User: The target is the pyridoxamine 5'-phosphate oxidase putative domain-containing protein from Roseobacteraceae: MTFRTAARPTTPEADIRAWTDQSALRSGRVMLTPDLLALAQSGATILLAARTAEGRPTSAAAAACRALSPTRLRIIMSRGAGKPVIDALREGSRVAVTFTGSNQHHRAFQIKAETAVITPARPEDMPEIERQGLLFCEGLAEIGFTKELAAGWLFADTEDMIAVEVEPERIFTQTPGPGAGAELRP

The starting design is a 64-residue minibinder: MIKIKDLSKEEIEQMTKLIAYLIEKYKIVDPNPTAEQLIQMLKSEEKVFREIDDESLKKLISMV

Modelled complex:
Amino acid sequence: MTFRTAARPTTPEADIRAWTDQSALRSGRVMLTPDLLALAQSGATILLAARTAEGRPTSAAAAACRALSPTRLRIIMSRGAGKPVIDALREGSRVAVTFTGSNQHHRAFQIKAETAVITPARPEDMPEIERQGLLFCEGLAEIGFTKELAAGWLFADTEDMIAVEVEPERIFTQTPGPGAGAELRP
Amino acid sequence: MIKIKDLSKEEIEQMTKLIAYLIEKYKIVDPNPTAEQLIQMLKSEEKVFREIDDESLKKLISMV
Repeated sequence: MTFRTAARPTTPEADIRAWTDQSALRSGRVMLTPDLLALAQSGATILLAARTAEGRPTSAAAAACRALSPTRLRIIMSRGAGKPVIDALREGSRVAVTFTGSNQHHRAFQIKAETAVITPARPEDMPEIERQGLLFCEGLAEIGFTKELAAGWLFADTEDMIAVEVEPERIFTQTPGPGAGAELRP
Repeated sequence: MIKIKDLSKEEIEQMTKLIAYLIEKYKIVDPNPTAEQLIQMLKSEEKVFREIDDESLKKLISMV
């Protein structure tokens, strides 16, 4: 199932309304709404944050996200470039993941979880990495970025990828504006 | 490693546009990143930024 939002939310207030409208039938579990699932898989910028055993913050970007269900996300990233975050997660760090859409949509949300599961990347991840990479590149057209340079620079090195699986426990709007950082409660 | 002098005028122009775009996304999470934090995030974002030497990447960031 592919969720795609055509809406242009421009404010945290609009995010709260969309969440409220889409979550009315929930059973009290934290579940991502259809529009947030679509944003997560849209070629958004994906930023993971964790803390080392010494308490130092560490962050890295990821290449793609697959929604395994409304309660479980699978995030694919470079093992080497993400090593400090991956090491921290293996040691039991909490995790935050922020998804930021293109400037055209001007929308962001963050999930938090107490744990993450690290697994190998698998062949079935590759089509989504490619699809979301292309969507990311298409979004760069808004800043005049040429497709030819994108093909030379932006296709992910997929030979050393790893997966981070998370079950969201708390969800926040991060769309810029008054009310940014508000929790989206069940 | 790639140095800024190895990039064409068009490549510099496109690279700085990409960097500016990414920095605006990073600022949603951290509004006041240091240059070192920006370098680390860019390198995690795309392989091309791991292929540019740190001084050239700092220069490109400063041009944004």

Where does it sit?

Reply: Its first helix lies along the target's helical residues F136, L140, F145 and W153 and reaches toward strand residues T45, L47 and T100. Its second helix meets the target strand carrying S59, A60 and A61, and the following loop and third helix touch W153 and L154. All structures and outcomes here are computed, not measured.

User: What does E46D do?

Reply: It ranks far worse than the start. The binder's loop residue E46 rests against the target's L154, but with aspartate no reliable pose emerges. The shorter side chain may hold its charge too near this greasy patch.

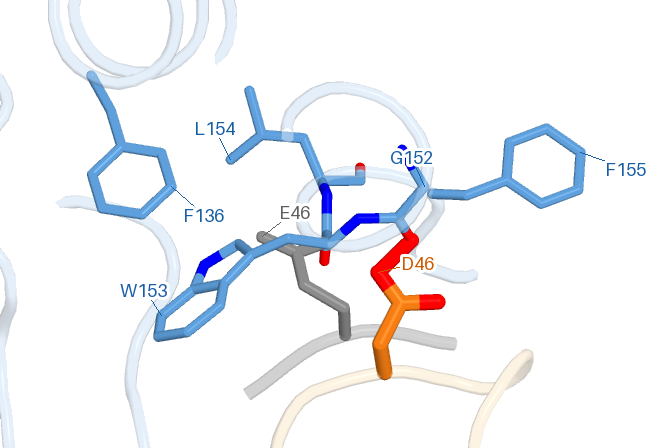
E46D near the target's F136, W153 and L154, with the old side chain gray, the new one orange and target residues blue. These views use one predicted model apiece and draw its polar contacts as dashes; the text goes by what most predictions agree on, which may be fewer bonds.

User: And E46M?

Reply: It comes out ahead in the prediction and becomes the working design. Methionine keeps the target's L154 and adds W153, suggesting that an uncharged, flexible chain suits the patch. Elsewhere, the binder's Q40 gains hydrogen bonds to the target's T58 and S59 backbone.

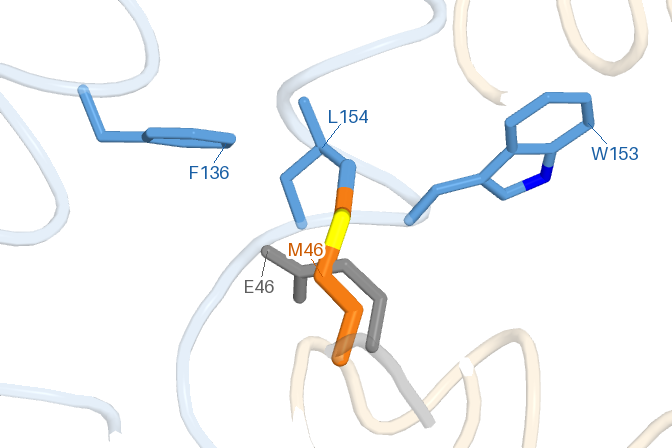
E46M beside the target's F136, W153 and L154.

User: What about K25F+R50K?

Reply: The predicted effect is strongly negative, and the pose becomes uncertain. In the working design, the binder's K25 lies against the target's T45, T100 and H106 and hydrogen-bonds to the G101 backbone, while R50 in helix 3 touches the target's A81. Phenylalanine cannot make that bond, though either substitution could be responsible.

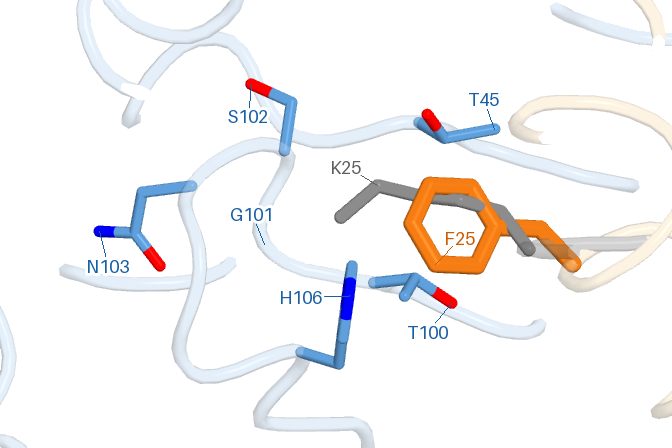
K25F among the target's T45, T100, G101, N103 and H106.

User: How does S44M+E45R fare?

Reply: It falls far behind in the prediction, without a dependable pose. The binder's S44 nestles against the target's A60, A61 and A81 and hydrogen-bonds to the A61 backbone, and its neighbor E45 also touches A61. Methionine may be too bulky there, but the charge reversal could matter too.

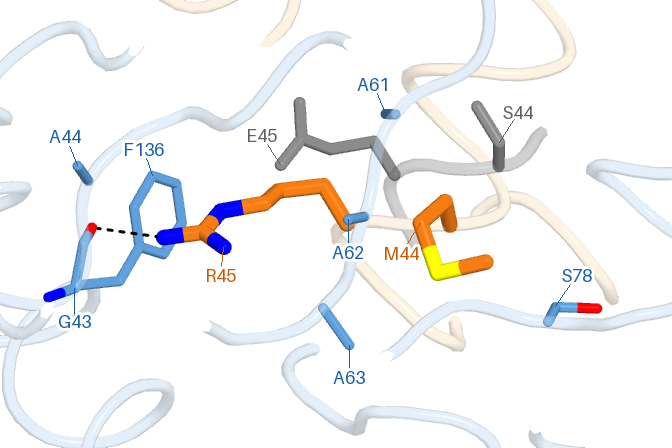
S44M+E45R near the target's A61, A62, S78 and F136.

User: What happens with M41Q?

Reply: It is predicted to diminish binding. In helix 2, methionine lies against the target's L47 and S59. Glutamine hydrogen-bonds to S59 but leaves L47, and the binder's Q40 loses its hydrogen bonds. The new polar contact apparently does not repay those losses.

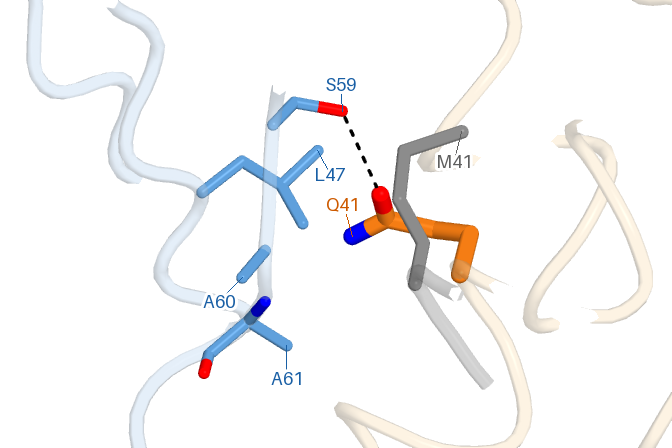
M41Q beside the target's L47, S59, A60 and A61.

User: And Q40D, next door?

Reply: It ranks worse than the working design. Glutamine bonds to the target's T58 and S59 backbone and touches P84, whereas aspartate makes no lasting contact. It is shorter and cannot donate hydrogen bonds, either of which might explain this.

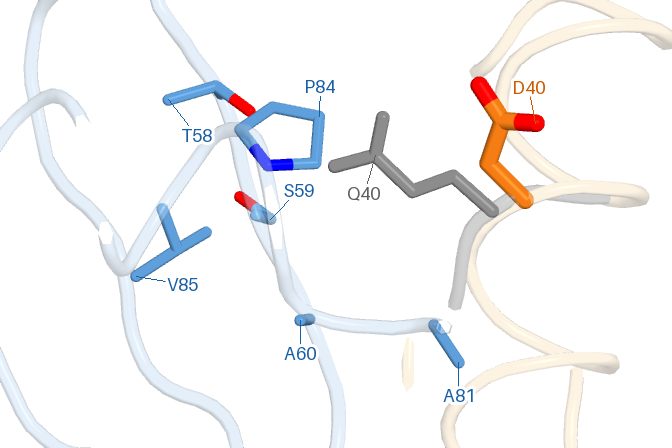
Q40D facing the target's T58, S59 and P84.

User: What does L22M+Q40K do?

Reply: The pair is predicted to be deleterious. In helix 1, M22 keeps leucine's contact with the target's F136 and adds T45, but K40 gives up glutamine's hold on T58, S59 and P84. That loss is the likelier cause, although neither substitution is tested alone.

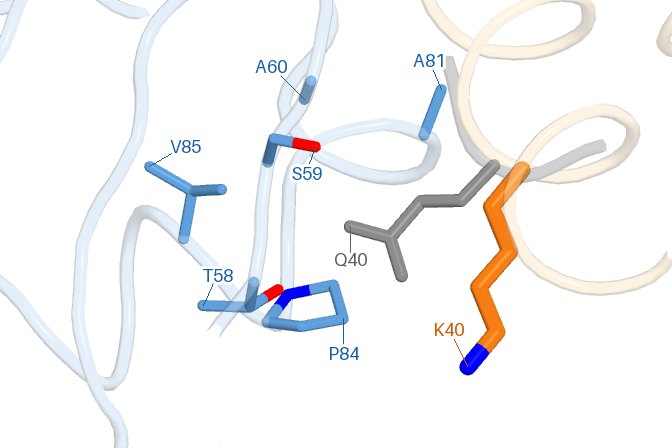
Q40K facing the target's T58, S59 and P84.

User: What about M46F?

Reply: It is predicted to be neutral, so methionine stays. Phenylalanine keeps the target's L154 and trades W153 for F136. The patch seems to accept either large hydrophobic side chain.

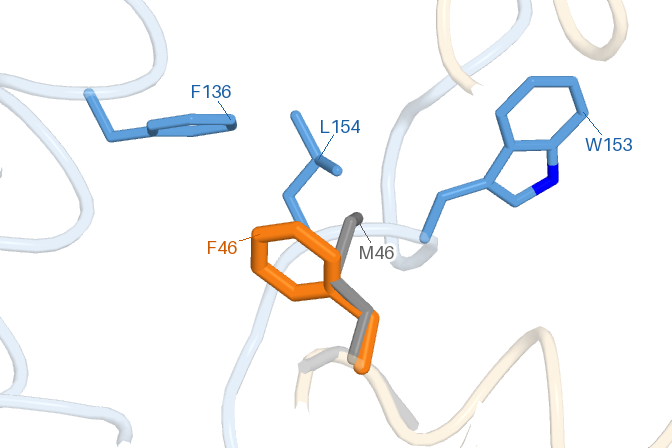
M46F beside the target's F136, W153 and L154.

User: And L18F?

Reply: It comes out behind in the prediction. Leucine in helix 1 meets the target's L140 and F145, and phenylalanine adds F136 and W153. Farther along, however, the binder's K25 loses the target's H106 and I28 loses P176, so the ring may be nudging the helix aside.

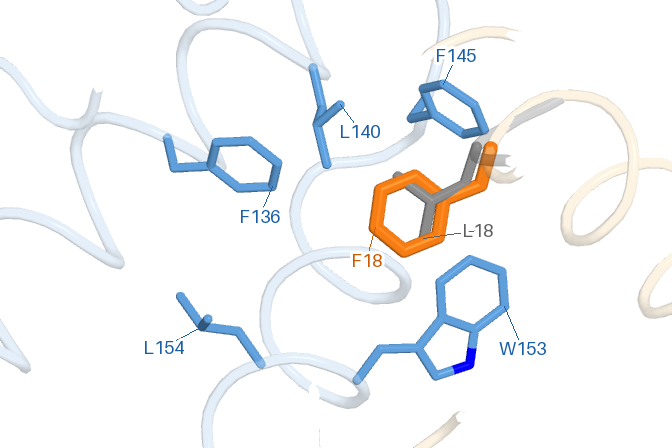
L18F among the target's F136, L140, F145 and W153.

User: How does Q14W+Q40R do?

Reply: The predicted effect is negative. In helix 1, W14 keeps glutamine's contacts with the target's F145 and L149 and adds G144. R40 still touches the target's P84 but forfeits the bonds to T58 and S59. This echoes the other replacements of Q40, though tryptophan may share the blame.

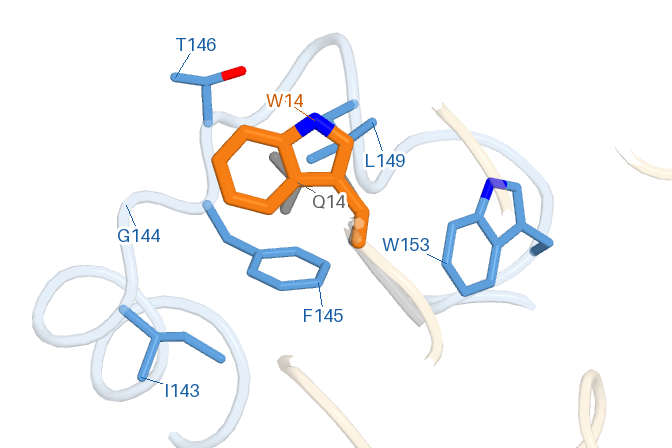
Q14W near the target's G144, F145, L149 and W153.

User: What about I28V+E45Q?

Reply: This ranks better, and both substitutions enter the working design. At the end of helix 1, the smaller valine touches the target's Q174 instead of H106 and P176. Q45 keeps the target's A61 while shedding a negative charge. The contacts offer no clear explanation, and neither change can be credited alone.

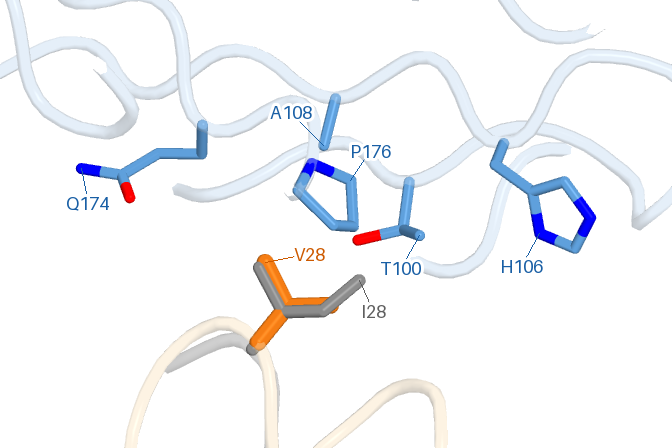
I28V near the target's H106, Q174 and P176.

User: What happens with L18A?

Reply: It ranks worse than the updated working design. Leucine now touches the target's L140, F145 and W153, while alanine reaches only F145, probably leaving a hollow. Together with L18F, this suggests that the spot suits a medium-sized hydrophobic side chain.

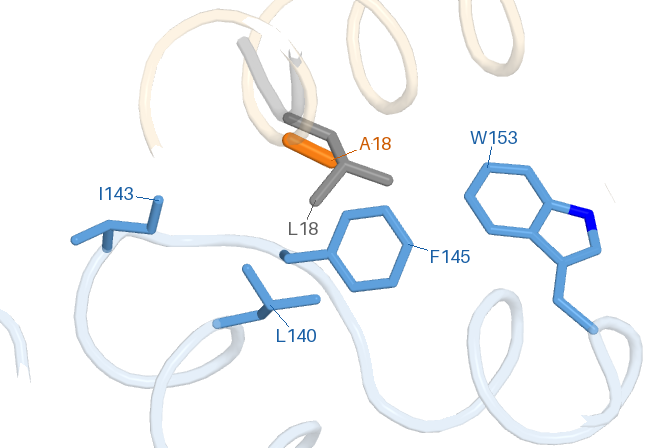
L18A among the target's L140, I143, F145 and W153.

User: And M15L?

Reply: It is predicted to boost binding and is carried forward. Both side chains lie against the target's W153 from helix 1, but with leucine the binder's K47 gains backbone-to-backbone hydrogen bonds with W153 and L154. The branched, less flexible chain may help seat this region.

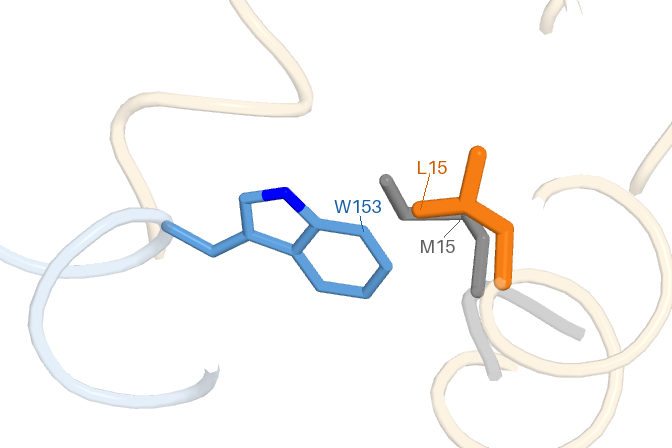
M15L against the target's W153.

User: What does M41F do?

Reply: The ranking is essentially unchanged, and the working design keeps methionine. Phenylalanine retains the target's L47 and exchanges S59 for T45 and A61. Given M41Q, hydrophobic contact with L47 seems to matter more than exact shape.

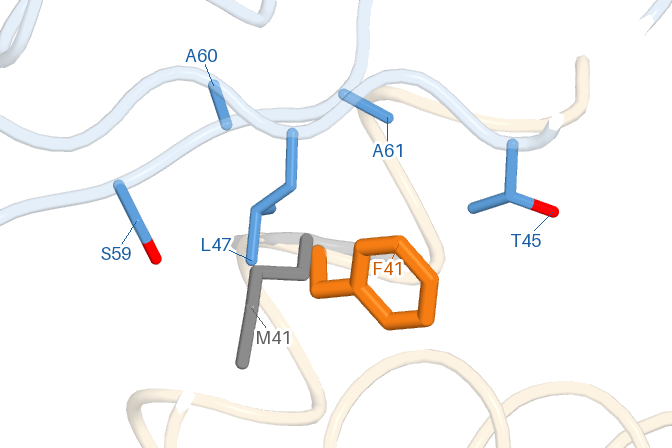
M41F beside the target's T45, L47, S59 and A61.

User: What about Q14I+S44P?

Reply: It comes out far behind in the prediction. I14 keeps the target's F145 and W153 and adds L149. P44 still touches the target's A60, A61 and A81, but loses serine's hydrogen bond and may distort helix 2. Proline is the natural suspect, though the pairing leaves that unproven.

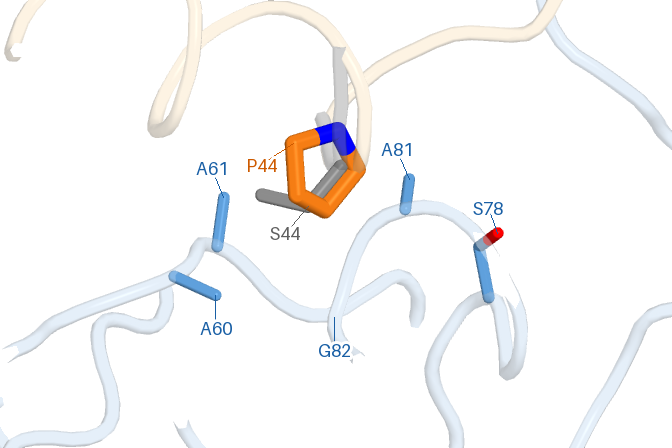
S44P beside the target's A60, A61 and A81.

User: Which design is best overall?

Reply: The one carrying M15L+I28V+E45Q+E46M, which ranks far better than the start and has a confidently predicted interface: MIKIKDLSKEEIEQLTKLIAYLIEKYKVVDPNPTAEQLIQMLKSQMKVFREIDDESLKKLISMV

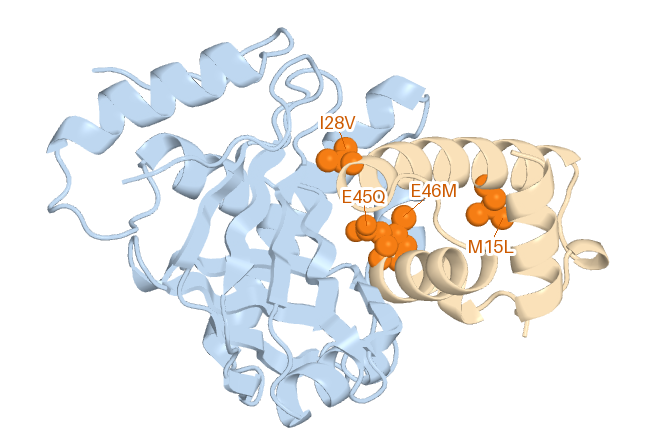
The final complex, with the target pale blue, the binder pale orange and side chains that differ from the start as orange spheres.

User: So what does this target want from a binder?

Reply: The predictions favor hydrophobic side chains against its F136, L140, F145, W153 and L154: leucine at binder positions 15 and 18, and methionine or phenylalanine at 46. Its L47 likewise suits methionine or phenylalanine at binder position 41. V28 and Q45 are favored as a pair.

They also favor keeping the binder's polar anchors: Q40 for the target's T58 and S59, S44 for the A61 backbone, and K25 for G101 and N103. The evidence for S44 and K25 comes only from paired substitutions.

On the binder, the predictions argue against acidic residues at 46, charge at 40, glutamine at 41, and alanine or phenylalanine at 18, and more tentatively against bulk or proline at 44 and phenylalanine at 25.